# Mutating a nanobody against the DNA end protector protein

Target, the DNA end protector protein: MAIIRKEQDREVKEKLTESDIQGYFGTYFPMQKKYDLIVPNCFYTSDLEADLLAFRKSGFRDEFEIKISRADFKNDAKKMVEIWPERDNGRRYKADLEEMTKYEALEKGRLLNYFWYIVPYGLITPEEIPTFAGLMYIETVNRHNQKYQFRVIKDAKRLHGNKSSQEDYDKSLRKLGYRYWNLVEKNIKNKHDGKQNEIDS

Starting nanobody binder, numbered sequentially along its chain: QLQLVESGGGLVQAGGSLRLSCTASGSTYIMGWFRQGPGKEREFVAYIITGSGVKYYADSVKGRFTISRDNAKNTLYLQMNSLKSEDTAVYYCAAVAPGSDFDNVVWGKGTRVTVSS

Predicted complex (target, then binder):
Amino acid sequence: MAIIRKEQDREVKEKLTESDIQGYFGTYFPMQKKYDLIVPNCFYTSDLEADLLAFRKSGFRDEFEIKISRADFKNDAKKMVEIWPERDNGRRYKADLEEMTKYEALEKGRLLNYFWYIVPYGLITPEEIPTFAGLMYIETVNRHNQKYQFRVIKDAKRLHGNKSSQEDYDKSLRKLGYRYWNLVEKNIKNKHDGKQNEIDS
Amino acid sequence: QLQLVESGGGLVQAGGSLRLSCTASGSTYIMGWFRQGPGKEREFVAYIITGSGVKYYADSVKGRFTISRDNAKNTLYLQMNSLKSEDTAVYYCAAVAPGSDFDNVVWGKGTRVTVSS
Repeated sequence: MAIIRKEQDREVKEKLTESDIQGYFGTYFPMQKKYDLIVPNCFYTSDLEADLLAFRKSGFRDEFEIKISRADFKNDAKKMVEIWPERDNGRRYKADLEEMTKYEALEKGRLLNYFWYIVPYGLITPEEIPTFAGLMYIETVNRHNQKYQFRVIKDAKRLHGNKSSQEDYDKSLRKLGYRYWNLVEKNIKNKHDGKQNEIDS
Repeated sequence: QLQLVESGGGLVQAGGSLRLSCTASGSTYIMGWFRQGPGKEREFVAYIITGSGVKYYADSVKGRFTISRDNAKNTLYLQMNSLKSEDTAVYYCAAVAPGSDFDNVVWGKGTRVTVSS
């Protein structure tokens, strides 16, 4: 007899932080294969920071927003953003400033090409998010050396066809390198000051 | 616990070549090489993103050093060609461990490279 255990087996029993999920996502081999770069906590405008920003091989970019509580999720519908259009001269003027919800900006193709939510298994449903947004669950899996997997519940729709530039790619690659370099520098300084964190336990 | 073990350091004449290896005991997102020369601060050399294979190099080593990874063996390599005396350093392998927010950098103990003239 087939046991109805799939729902119970997928549940994330420990309390994961946003940072934990970022790390699991970045080290999850299928995502490493899908994306050329995965950059945590990355600004893609002067004001907007993605929890994860990822570059597809095609040059399109995905934003991933991580939610670990329903209260935090419900606040997203109210989130306002500022759009600063550039005129033909390359300048941005306050008189041209547009304010709208983030969902409106996404739907109008003013931000990145794809938008996703990542949540623990069952936290939100695909009916609760905008029709254009994707949904992934982080969920428990019974495998040796693999505690979690990321399952696509709903695919993100392409919001527009504008590809990232080589400059966008190079800046993000450099930013990822700087984050790694800064961790090295911190470890070196702590060692000289007698604060060397010799363990990562 | 993620552990890193380097090997391949040694004495080499200027203009020569040397290949460093670093074997990881578990999954990684980024692996990289850093070095510290005599009387100098530790500096970045190169990194590779484990899954995609995307690479990034410090300007001082571009064209001379090649970073690569064997995913099946969980081993990082640094091929160093056209070595110069200023490449003399202790070379460290580093990696970002799973389930971290990039604050969880794991280091190897380092391997010494000496370039003689």

All structures and binding outcomes here are computed predictions, untested by experiment.

## 1. Variant A94I

The starting design is the first reference. It has no reliable placement on the target, so binder Ala94 has no assignable partners. A94I is predicted to be deleterious. The larger, branched side chain leaves the placement unresolved, and contacts cannot explain the loss.

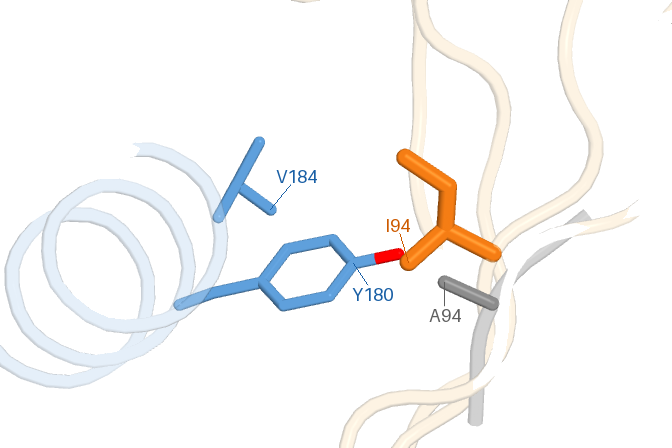
A94I near target Tyr180 and Val184, with the old side chain gray, the new one orange and target residues blue. These views use one predicted model apiece and draw its polar contacts as dashes; the text counts only contacts that most of the models share.

## 2. Variant I30V, G32M, Y47M

These mutations shorten binder Ile30 and put methionine in place of Gly32 and Tyr47, none of which has known contacts. The variant is less likely to bind, by the model. It remains poorly placed, and the loss cannot be traced to any one mutation.

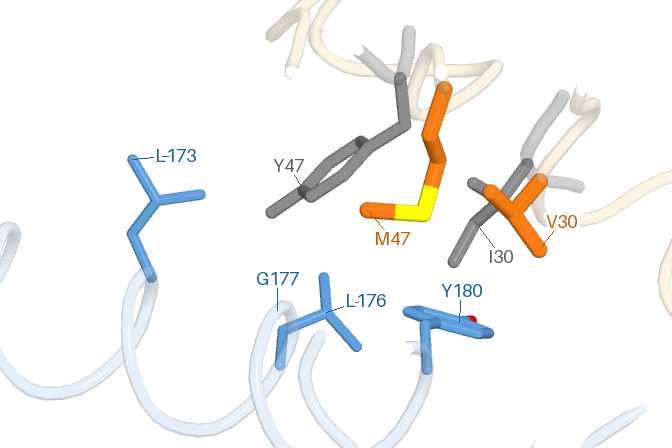
Y47M and I30V with target Leu173, Leu176, Gly177 and Tyr180.

## 3. Variant I30G, S52N, V105N

Binder Ile30 loses its side chain, while Ser52 and Val105 become asparagine; their original partners are unknown. The result is a predicted loss. Removing hydrophobic surface may contribute, but there is no dependable complex in which to check this.

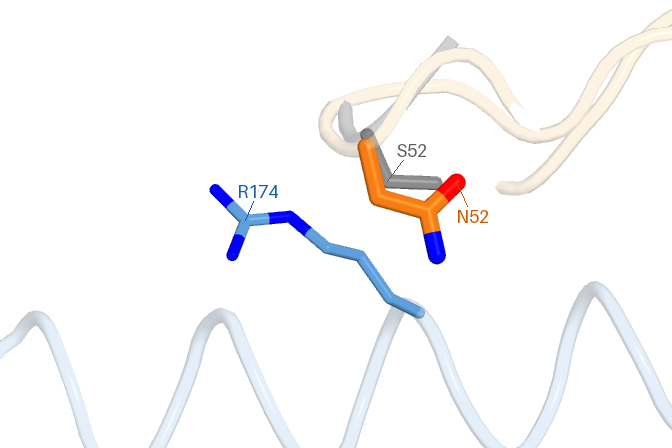
S52N near target Arg174, with the old binder laid onto the new pose.

## 4. Variant A97H

An imidazole-bearing side chain replaces the methyl of binder Ala97, whose contacts are also undefined. The mutation is predicted to be roughly neutral. No clear binding mode emerges, and the starting design stays the reference.

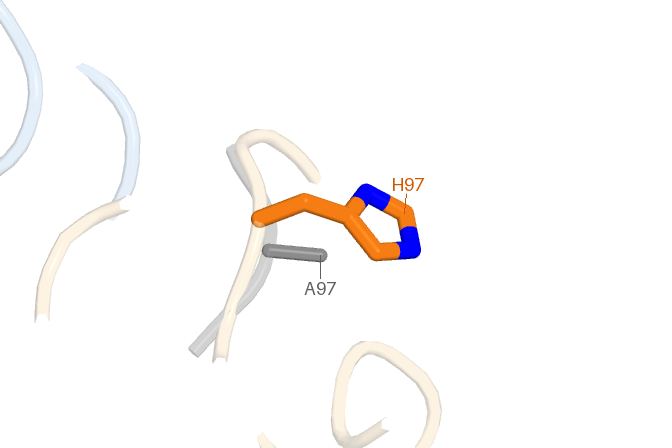
A97H, with no target residue close enough to be drawn.

## 5. Variant G51H, A94M

Two small binder residues without established partners, Gly51 and Ala94, become histidine and methionine. By the model, binding becomes less likely. The nanobody's position is still uncertain, so no structural reason can be given.

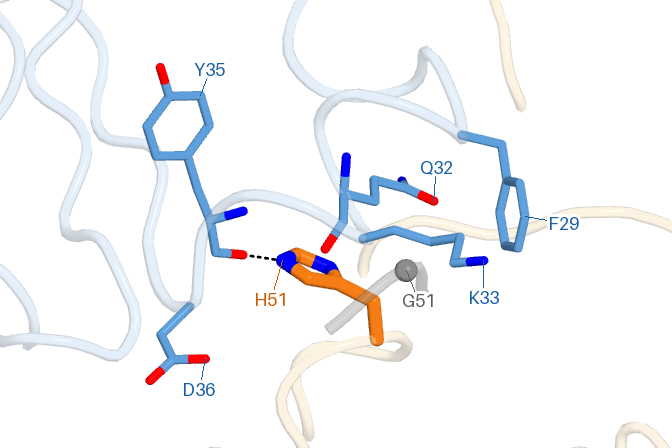
G51H with target Phe29, Gln32, Lys33, Tyr35 and Asp36.

## 6. Variant T28Y, Y47W, V54S

Binder Thr28 and Tyr47 take on larger, aromatic side chains, and Val54 becomes polar. None has a defined contact beforehand. The combination is predicted to be deleterious. Extra aromatic surface brings no convincing interface here, and the individual effects cannot be separated.

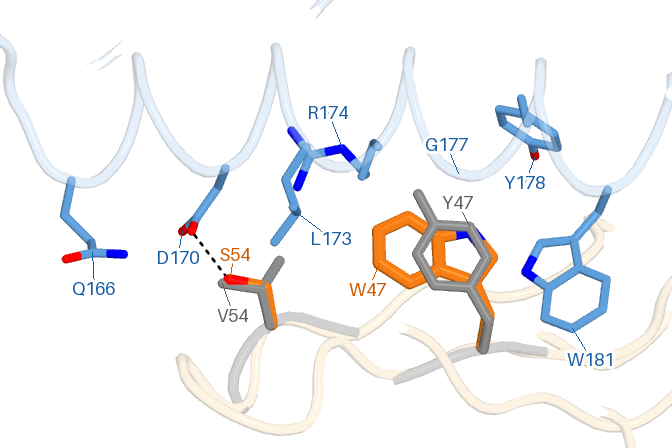
Y47W and V54S near target Leu173, Arg174, Tyr178 and Trp181, with the old binder laid onto the new pose.

## 7. Variant S52H

Binder Ser52, still without an assigned partner, trades its hydroxyl for a ring. This gives a predicted loss. Serine is therefore preferred to histidine in this background, although neither complex is reliable enough to show why.

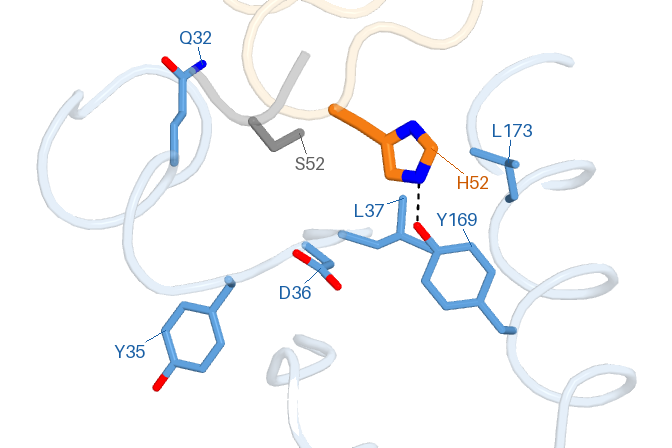
S52H among target Gln32, Tyr35, Asp36, Leu37, Tyr169 and Leu173.

## 8. Variant I30L, P98A, D101S

The mutations move the branch point of binder Ile30, open up the ring-constrained backbone at Pro98 and remove the charge of Asp101. The old contacts are unknown. The variant is more likely to bind, by the model, and becomes the reference.

A credible complex now appears. Binder Leu30 rests against Leu176 and Tyr180 on a target helix, a suitable setting for a hydrophobic side chain. Binder Ala98 only grazes target Thr27, and binder Ser101 brushes target Asp20 and Gly23. Better packing, a freer loop or less repulsion from target Asp20 could each help, but none is tested alone.

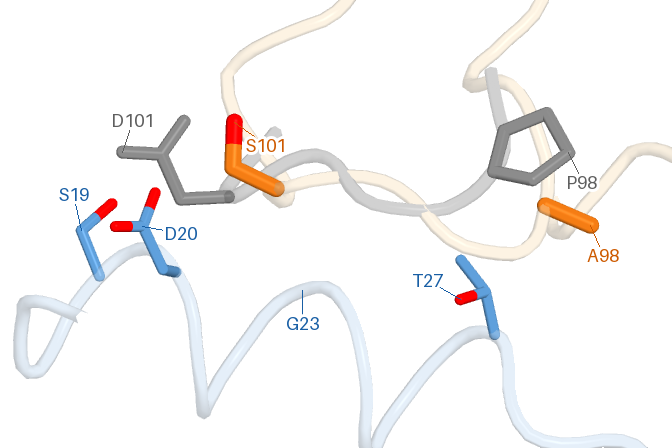
D101S and P98A near target Ser19, Asp20, Gly23 and Thr27, with the old binder laid onto the new pose.

## 9. Variant V54N, S100L

Binder Val54, which lies against target Asp36, becomes asparagine. Binder Ser100, which shares a main-chain hydrogen bond with target Tyr24, becomes leucine. The predicted loss is large, and the complex is no longer well defined. Asparagine may pack less well than valine, or leucine's bulk may displace the loop that forms the hydrogen bond.

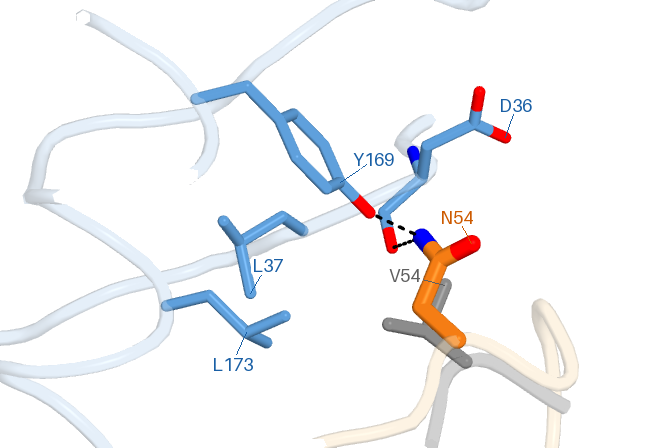
V54N with target Asp36, Leu37, Tyr169 and Leu173.

## 10. Variant S52G, A98N, S101D

Binder Ser52 touches target Asp36 and hydrogen-bonds to its backbone, while binder Ala98 and Ser101 make their light contacts with target Thr27, Asp20 and Gly23. With glycine, asparagine and aspartate at these binder positions, the variant is far less likely to bind, by the model.

It has no dependable placement. Glycine removes a hydroxyl, and aspartate returns a negative charge to the neighborhood of target Asp20. Either could hurt, as could the larger residue at binder position 98.

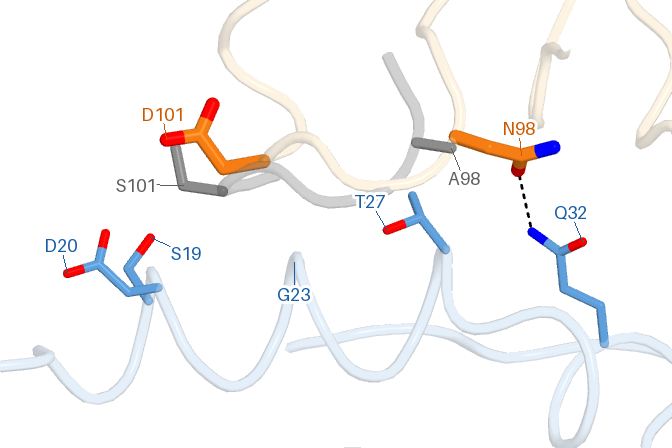
S101D and A98N with target Ser19, Asp20, Gly23, Thr27 and Gln32.

## 11. Variant G51A, Y56D

Binder Gly51, whose backbone hydrogen-bonds to target Gln32, gains a methyl group. Binder Tyr56, which leans on target Leu173 and Arg174, becomes aspartate. The pair is predicted to be strongly deleterious, leaving the binding mode uncertain. A short, charged side chain is probably a poor substitute for a ring against leucine, even with arginine nearby, though G51A may also contribute.

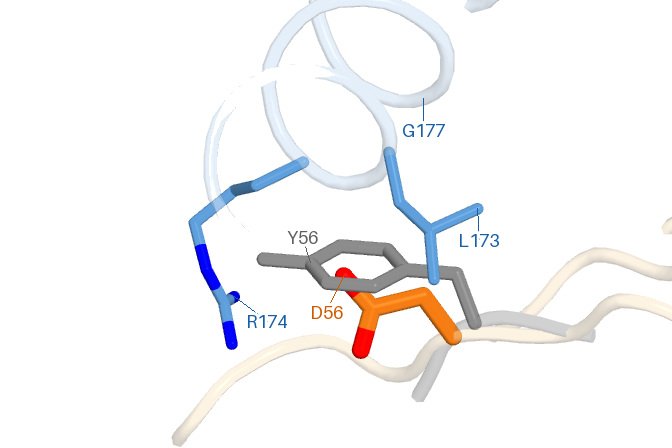
Y56D beside target Leu173, Arg174 and Gly177.

## 12. Variant A94G

Binder Ala94, whose backbone hydrogen-bonds to target Tyr180 in the reference, loses its methyl group. This is a predicted gain, and the mutation is carried forward.

Gly94 itself makes no consistent target contact. Elsewhere, binder Asp103 and Trp107 now meet target Leu183 and Asn187, respectively, while binder Tyr47 leaves target Tyr180. Local contacts do not explain the gain, which may come from the interface settling differently.

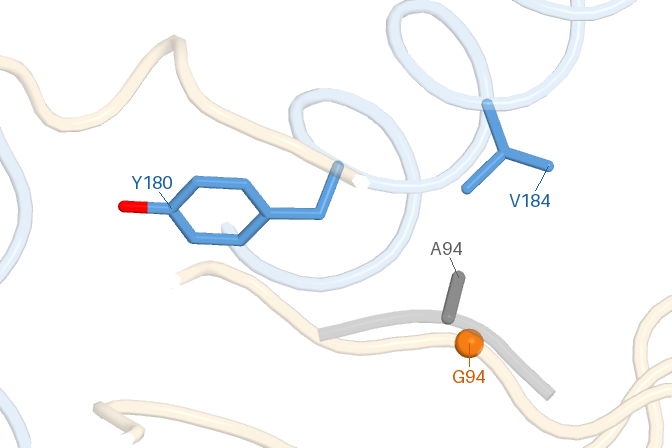
A94G near target Tyr180 and Val184.

## 13. Variant G51H, G94M

Histidine replaces binder Gly51, with its backbone bond to target Gln32, and methionine replaces binder Gly94, which has no regular partner. The pair is predicted to be strongly beneficial and defines the new reference.

Binder His51 nestles against target Phe29, Gln32 and Lys33, and binder Met94 against target Tyr180. Both a histidine ring and a flexible thioether suit aromatic neighbors, so either may drive the gain. Binder Phe34 also gains target Tyr180 and loses Ile188, while binder Arg42 moves from target Trp181 to Val184. Binder Tyr29 leaves target Gly26, and binder Glu41 approaches the like-charged target Glu185.

The same histidine and methionine give a predicted loss in variant 5. Their benefit thus appears to depend on the mutations from variant 8, which may position the nanobody to use them.

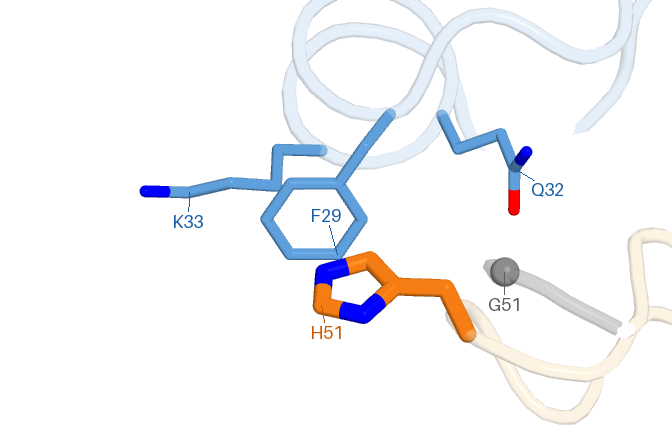
G51H with target Phe29, Gln32 and Lys33.

## 14. Variant Y29H

Binder Tyr29 sits against target Thr27 and Gln32 and hydrogen-bonds to the backbone of target Ile38. Replacing it with histidine causes a large predicted loss, and the nanobody can no longer be placed reliably. Histidine is shorter and probably cannot reproduce both the ring packing and the reach of tyrosine's hydroxyl.

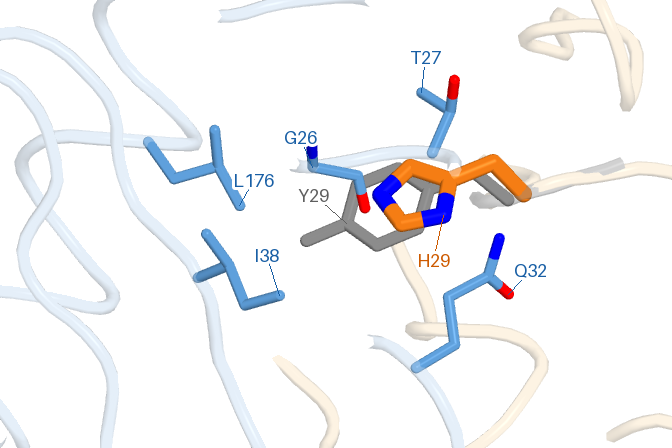
Y29H near target Thr27, Gln32 and Ile38, with the variant laid onto the earlier design's pose.

## 15. Variant S101L, D103F

Binder Ser101, in glancing contact with target Gly23 and Thr27, becomes leucine. Binder Asp103, which forms a salt bridge with target Arg179 and touches Leu183, becomes phenylalanine. By the model, binding is much less likely, and no trustworthy complex remains. Losing the salt bridge is a plausible cause, but leucine may also crowd the loop.

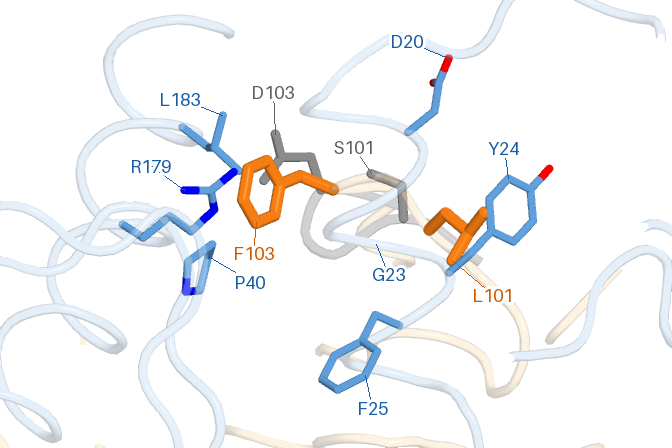
D103F and S101L near target Gly23, Tyr24, Arg179 and Leu183, with the variant laid onto the earlier design's pose.

## What the target wants from a binder

Variant 13 is the best design overall, carrying I30L, G51H, A94M, P98A and D101S. It is a large predicted gain over the start, although confidence in its interface is only moderate.

Final sequence: QLQLVESGGGLVQAGGSLRLSCTASGSTYLMGWFRQGPGKEREFVAYIITHSGVKYYADSVKGRFTISRDNAKNTLYLQMNSLKSEDTAVYYCMAVAAGSSFDNVVWGKGTRVTVSS

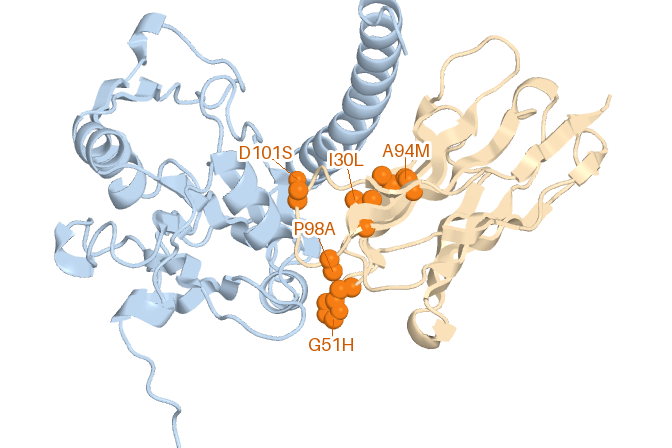
The final complex, with the target pale blue, the binder pale orange and side chains that differ from the start as orange spheres.

The predictions favor hydrophobic and aromatic side chains along the target's helical surface from Leu173 to Val184. Binder Leu30, Tyr47 and Tyr56 cover the end around target Leu173 and Leu176. Binder Phe34, Met94, Val96 and Val105 gather around target Tyr180. Binder Phe102 reaches a further patch that includes target Ile38, Pro40 and Leu52, though its role rests on modelled contacts alone.

They also favor well-placed polar groups: binder Tyr29 and Ser52 bonding to the target's strand backbone at Ile38 and Asp36, and binder Asp103 facing target Arg179. Tyrosine at position 29 has the clearest support from a single mutation. A ring at binder position 51 is favored together with Met94, as are small, uncharged residues at binder positions 98 to 101, where the main chain bonds to target Tyr24 and Thr27.

The predictions disfavor histidine at binder positions 29 and 52. Less certainly, because these mutations come in combinations, they argue against asparagine at 54, aspartate at 56 or 101, bulk at 100 or 101, and loss of the negative charge at 103.